Client: The site on cyclic pyranopterin monophosphate synthase combines a greasy helix face with a strand edge that offers backbone hydrogen bonds amid charges of both signs. How can a 64-residue minibinder satisfy both?

The target: MEEKKMTHFDENGNAVMVDVSQKAVTARTALAVGSIYVNQAVMDAVRNRTVKKGDVLTVAQVAGIMGAKQTSSLIPMCHNLLILKCAVEFELHPQENKITAFCRVKTEGKTGAEMEALTGVQTALLTIYDMCKAIDKRMQISEVHLVEKTGGKSGTFRFEDREEENHEKSSDHNSQ

The starting binder: MTAEEALEKLRSNPHIEMEPYPASPGVEGYRLTANPDPEELEEVFAMLPEVLAVLVADYRRRNR

Consultant: It starts with its second strand paired to that edge and its second helix against the greasy face. All structures and effects on binding here are computed, not measured.

Client: The first mutant combines Leu32Phe and Phe45Gln. Binder Leu32 touches target Gln61, Val62 and Ile65, while Phe45 meets target Ile65 and Lys69. Does it retain less affinity than the start?

Consultant: Yes, it is predicted to retain less, with no reliable placement. Crowding at 32 or lost hydrophobic contact at 45 could be responsible.

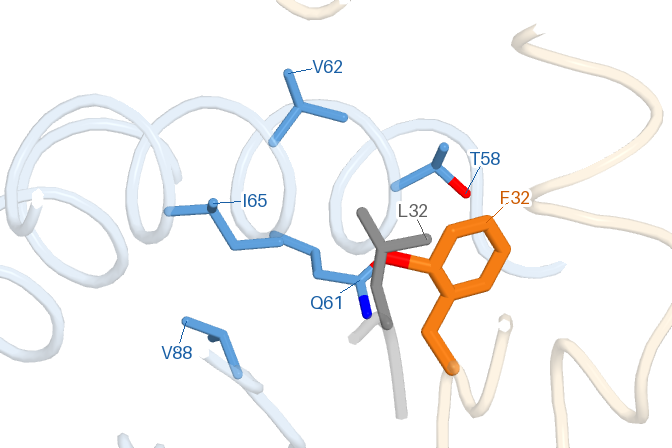
Leu32Phe, old side chain gray and new orange, with target Gln61, Val62 and Ile65 in blue. Dashes in these pictures mark polar contacts in a single prediction; the discussion ignores those that don't recur across predictions.

Client: Binder Leu10 grazes target Thr58 and Val62, and Glu28 grazes target Leu92. Is Leu10Phe with Glu28Asp worse at binding?

Consultant: Yes, worse in the prediction, and its position is uncertain. Such faint contacts don't explain why.

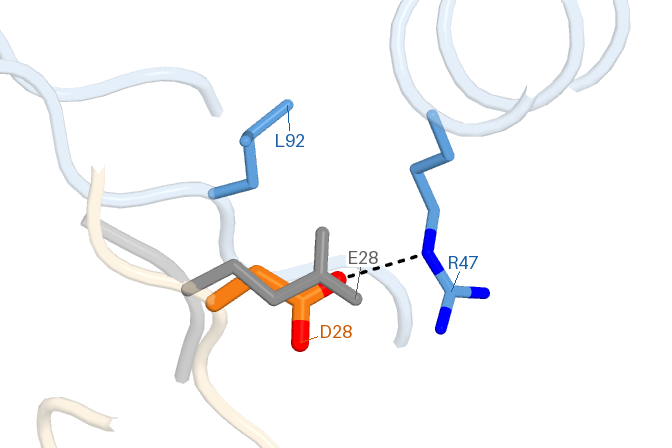
Glu28Asp beside target Arg47 and Leu92.

Client: Leu55, in the binder's second helix, rests on target Val59. Does Leu55Gln compromise binding?

Consultant: Yes, predicted binding falls sharply, and no dependable complex emerges. A polar amide probably makes a poor partner for valine.

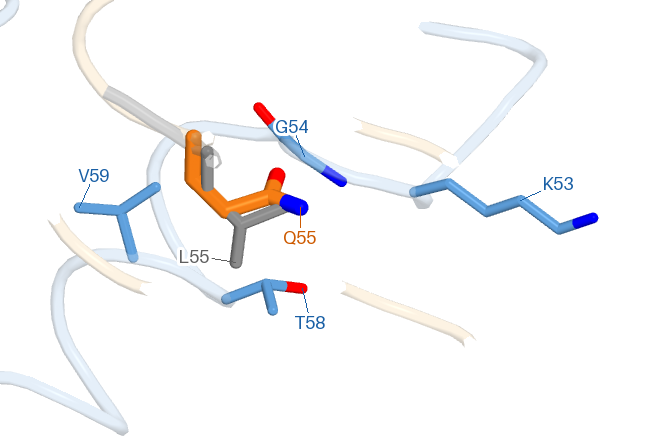
Leu55Gln beside target Thr58 and Val59.

Client: Would Leu10Thr, at that light first-helix contact with target Thr58 and Val62, disrupt binding?

Consultant: Yes, modelled binding is disrupted, with no clear docking. Since both mutants replacing Leu10 lose ground, it may support the binder's own fold.

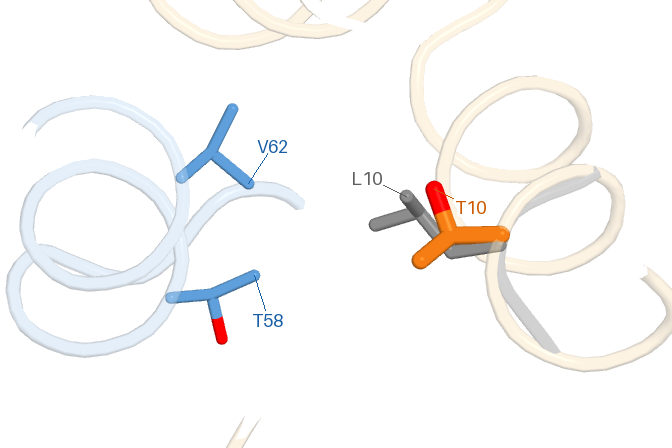
Leu10Thr beside target Thr58 and Val62.

Client: Say we introduce Leu48Val, where the second helix meets target Val62 and Met66. Gain, loss or no real change?

Consultant: A predicted loss, without a trustworthy placement. Valine is shorter and less suited to helices, so it may fill this patch poorly.

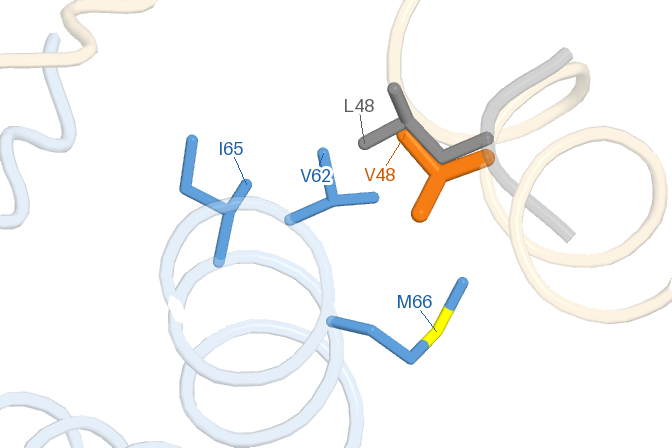
Leu48Val beside target Val62, Ile65 and Met66.

Client: Binder Glu42 forms a salt bridge with target Lys69. Tyr59 touches target Val56 and Met131, hydrogen-bonding to the latter's backbone. How does Glu42Asp with Tyr59Trp stack up against the start?

Consultant: Far ahead in predicted binding, making it the best design so far and the new baseline. Asp42 has no lasting contact, Trp59 lies on target Met131, and binder Leu48 gains target Ile65. The larger ring may suit methionine, but neither change is tested alone.

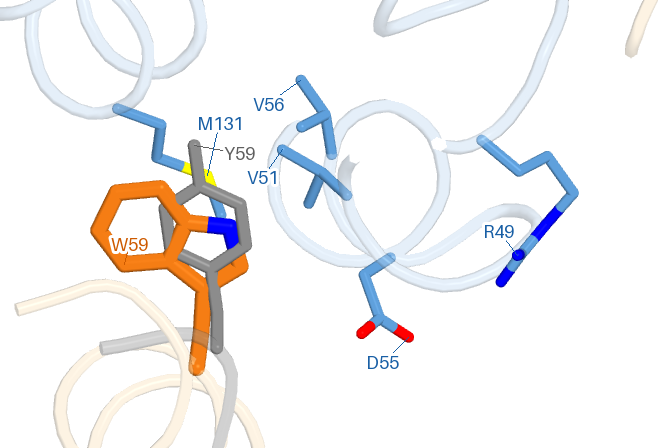
Tyr59Trp beside target Asp55, Val56 and Met131.

Client: Binder Ala34 pairs its backbone with target Cys86. Does Ala34Tyr retain less affinity than that new best?

Consultant: Yes, far less is predicted. The pairing survives and tyrosine reaches target Ile65, but binder Val27 and Glu28 lose contacts. The bulky ring may unsettle the strand's other end.

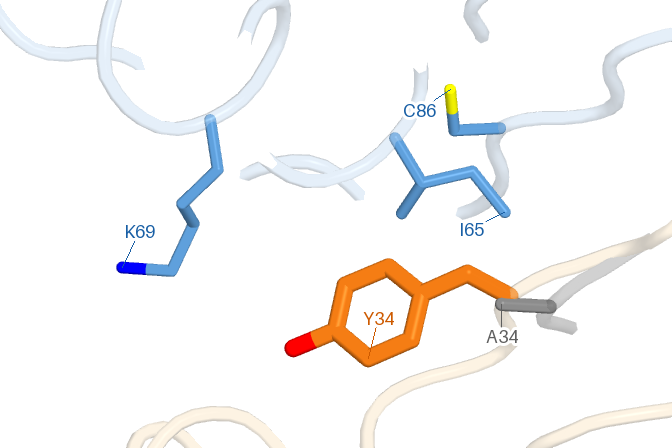
Ala34Tyr beside target Ile65, Lys69 and Cys86.

Client: Binder Tyr21 touches and hydrogen-bonds to target Glu89, and loop residue Asn35 touches target Lys85. Is Tyr21Asp with Asn35Asp worse at binding?

Consultant: Yes, far worse as modelled, with no convincing arrangement. Repulsion between Asp21 and the target glutamate is one plausible cause.

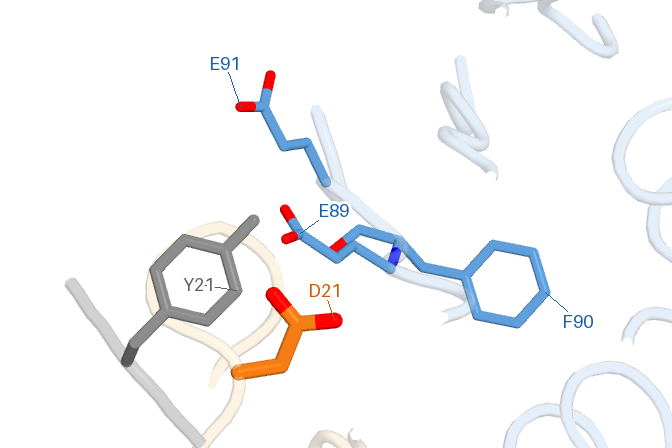
Tyr21Asp, overlaid on the earlier complex, beside target Glu89 and Glu91.

Client: Does Tyr21Arg, at the same first-strand contact with target Glu89, compromise binding?

Consultant: Yes, severely in the prediction, although arginine forms a salt bridge with that glutamate. Charge matching seems insufficient, and tyrosine's flat ring may matter.

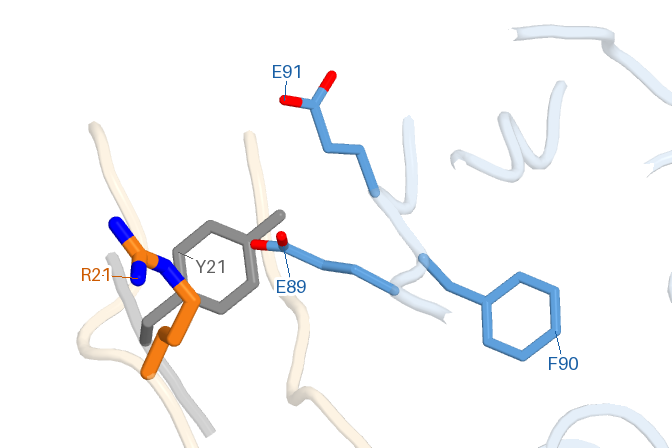
Tyr21Arg beside target Glu89, Phe90 and Glu91.

Client: Binder Tyr30 lies against target Leu57 and Leu92, and Leu48 against target Val62, Ile65 and Met66. Would Tyr30His with Leu48Ala disrupt binding?

Consultant: Yes, computed binding drops. His30 keeps both leucines, but Ala48 reaches only the methionine. The binder shifts, and its Arg31 loses a salt bridge to target Glu89. Reduced hydrophobic bulk may loosen the fit.

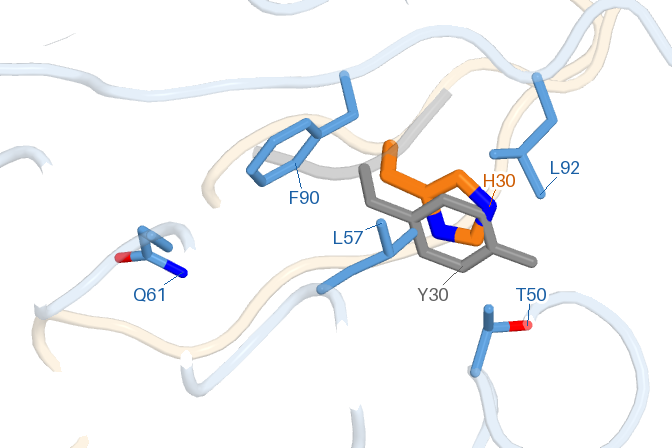
Tyr30His beside target Thr50, Leu57 and Leu92.

Client: Binder Leu32 touches target Gln61 and pairs with target Val88, while Leu41 covers target Leu82 and Leu84. Say we make Leu32Glu and Leu41Ala. Gain, loss or neither?

Consultant: A large predicted loss. The binder moves, Glu32 has no stable partner, and Ala41 only brushes target Ile83. Adding charge near a greasy surface while trimming a leucine probably undermines the original fit.

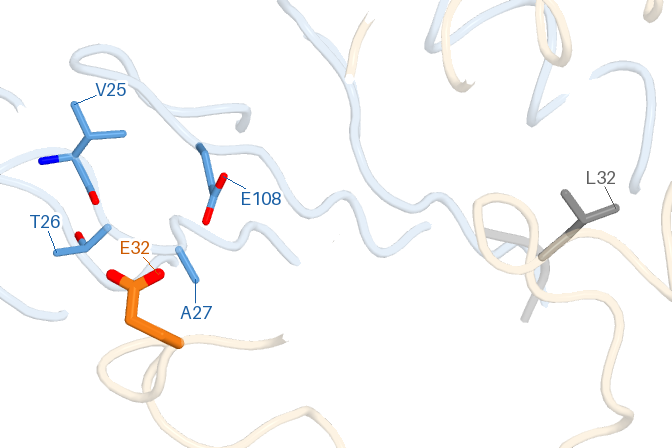
Leu32Glu, with the earlier binder overlaid, near target Val25, Thr26, Ala27 and Glu108.

Client: Binder Ala23 touches target Glu91, and Glu28 bridges to target Arg47 and pairs with target Leu92. How does Ala23Asn with Glu28His compare?

Consultant: Far behind on predicted binding. Asn23 holds no steady contact, His28 turns to target Asp55 and Leu57, and binder Tyr30 loses its backbone bond to target Phe90. The strand pairing seems to fray.

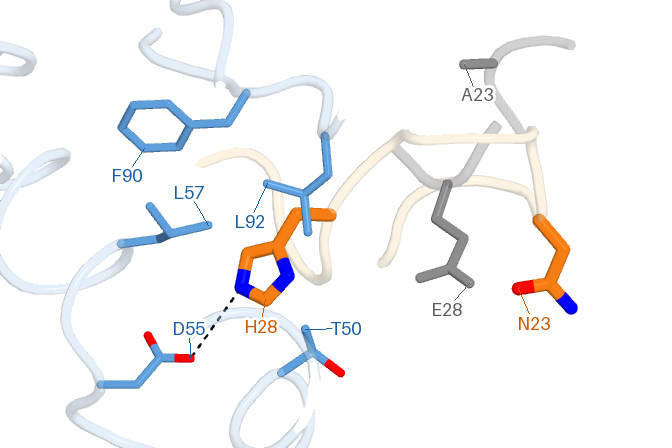
Glu28His and Ala23Asn, with the earlier binder overlaid, near target Asp55, Leu57 and Leu92.

Client: Does Leu41Ile, where the second helix covers target Leu82 and Leu84, retain less affinity?

Consultant: No, it is expected to retain about the same. Isoleucine keeps only target Leu82, which apparently suffices. The change is not kept.

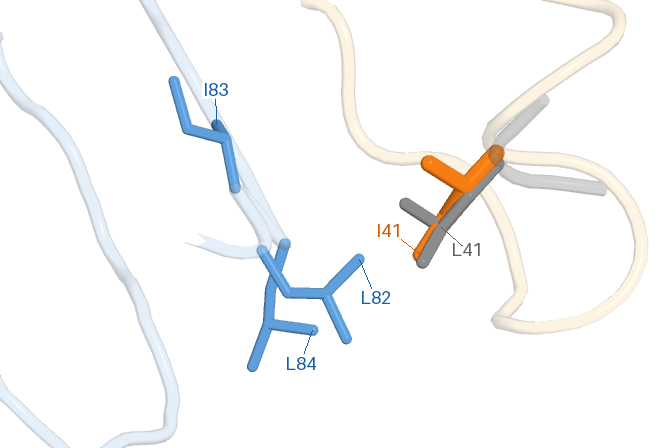
Leu41Ile beside target Leu82, Ile83 and Leu84.

Client: Thr33, on the binder's pairing strand, touches target Lys85 and Ala87. Is Thr33Glu worse at binding?

Consultant: No, it is predicted to be better, and it becomes the best design so far. Glutamate keeps both contacts and adds a salt bridge to the lysine, the likely source of the gain. Binder Arg11 also gains a hydrogen bond to target Lys52's backbone, while Leu48 loses target Met66.

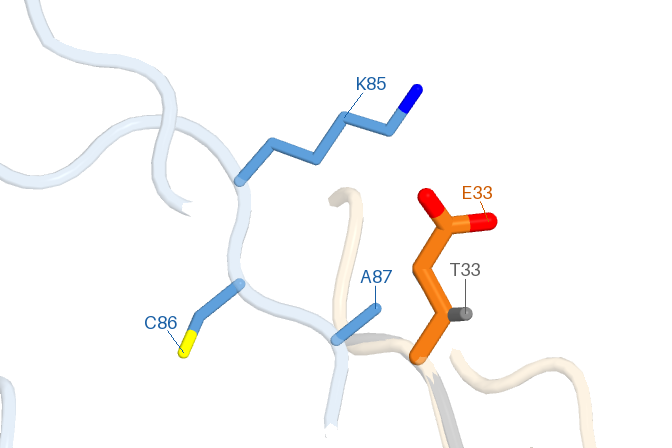
Thr33Glu beside target Lys85, Cys86 and Ala87.

Client: Binder Asn35 touches that same lysine, and Leu41 covers target Leu82 and Leu84. Does Asn35Asp with Leu41Val compromise binding?

Consultant: No, computed binding roughly matches, and neither change is kept. Asp35 bridges to target Lys85 as binder Glu33 lets go, apparently trading one bridge for another. Val41 merely skims the leucines.

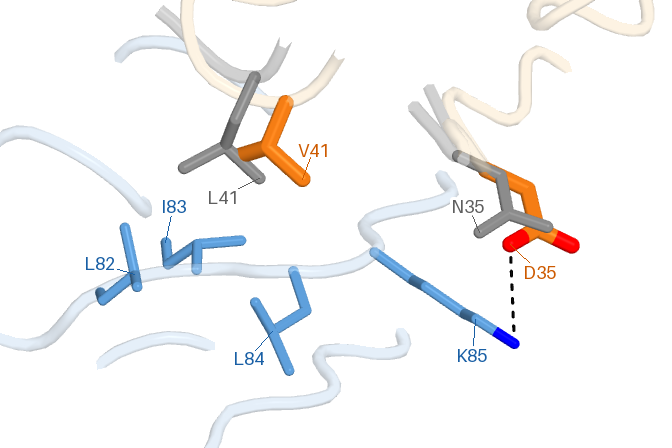
Leu41Val and Asn35Asp beside target Leu82, Leu84 and Lys85.

Client: Would Ala34Met, at the backbone pairing with target Cys86, disrupt binding?

Consultant: No, modelled binding looks undisturbed, though alanine stays. Methionine keeps the pairing and reaches target Ile65. Its flexible chain may fit where tyrosine's rigid ring struggles.

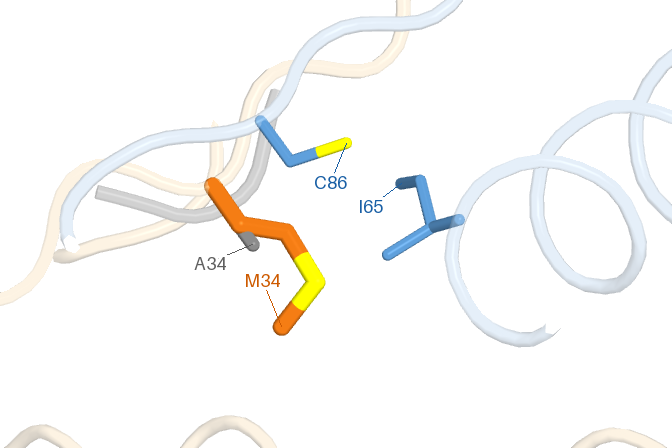
Ala34Met beside target Ile65 and Cys86.

Client: Say we make Asn35Asp alone, at the loop contact with target Lys85. Gain, loss or no real change?

Consultant: No real change is predicted, so asparagine stays. A salt bridge to the lysine forms, but binder Arg11 and Trp59 lose hydrogen bonds to target Lys52 and Asp55. With binder Glu33 already there, another acid may add little.

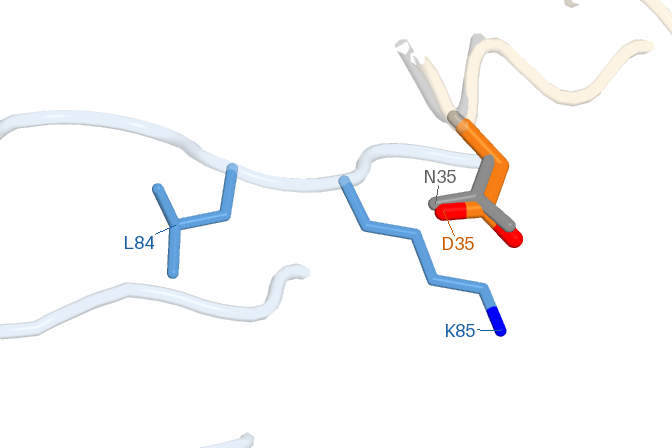
Asn35Asp beside target Leu84 and Lys85.

Client: Binder Glu33 bridges to target Lys85, and Ala34 pairs with target Cys86. How does Glu33Asn with Ala34Arg stack up?

Consultant: Far behind in the prediction. The binder repositions, and neither new residue holds a contact. Removing an acid and adding a bulky positive group near the lysine could both hurt.

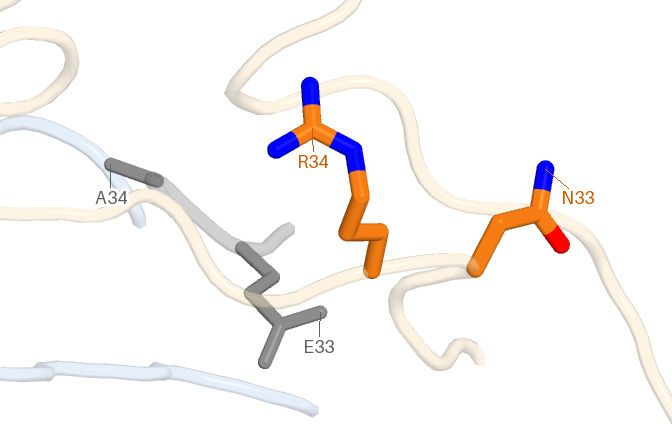
Glu33Asn and Ala34Arg, with the earlier binder overlaid.

Client: Binder Gly29 hardly reaches target Phe90, and Ala34 pairs with target Cys86. Does Gly29Arg with Ala34Met retain less affinity?

Consultant: Yes, less is predicted. Arg29 bridges to target Glu89 and Glu91, and Met34 touches target Ile65, but binder Tyr21 loses its hydrogen bond and Ala23 its contact. Since Ala34Met alone is neutral, arginine is the likelier cause, perhaps by competing for those glutamates.

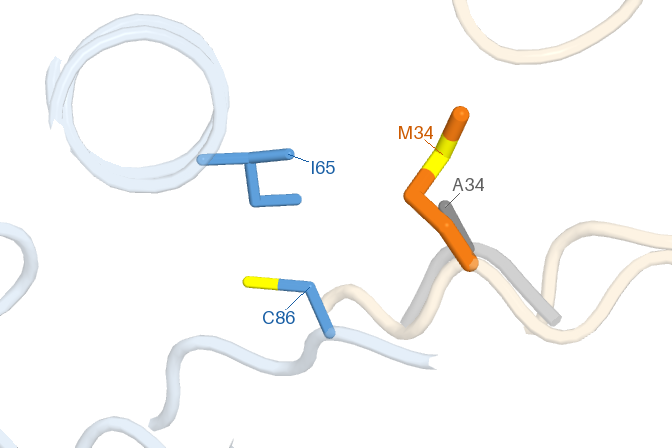
Ala34Met beside target Ile65 and Cys86.

Client: Which design is best overall?

Consultant: The one carrying Thr33Glu, Glu42Asp and Tyr59Trp. It is predicted to bind far better than the start, with a confidently modelled interface.

Its sequence: MTAEEALEKLRSNPHIEMEPYPASPGVEGYRLEANPDPEELDEVFAMLPEVLAVLVADWRRRNR

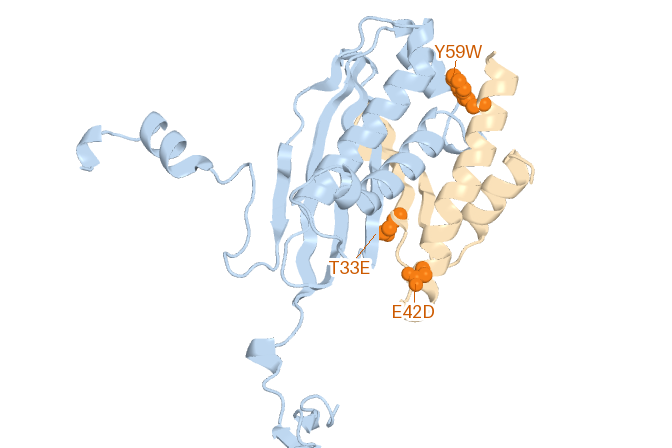
The final complex, target pale blue and binder pale orange, with Thr33Glu, Glu42Asp and Tyr59Trp as orange spheres.

Client: What does this target want from a binder?

Consultant: The predictions favor a strand whose backbone at positions 28, 30, 32 and 34 pairs with target Leu92, Phe90, Val88 and Cys86. Around it, they favor glutamate at 33 facing target Lys85, tyrosine at 21 facing target Glu89, and a small or flexible residue at 34.

On the binder's helix, they favor keeping hydrophobic Phe45, Leu48 and Leu55 for the target face running from Val59 to Met66. Binder Leu52 also sits there, though no mutant tests it. Tryptophan at 59, against target Met131, is favored together with Asp42, while position 41 tolerates isoleucine or valine.

They argue against polar or shorter replacements on that greasy face, tyrosine at 34, and replacing binder Leu10. Extra salt bridges are not expected to help when they duplicate or displace existing contacts.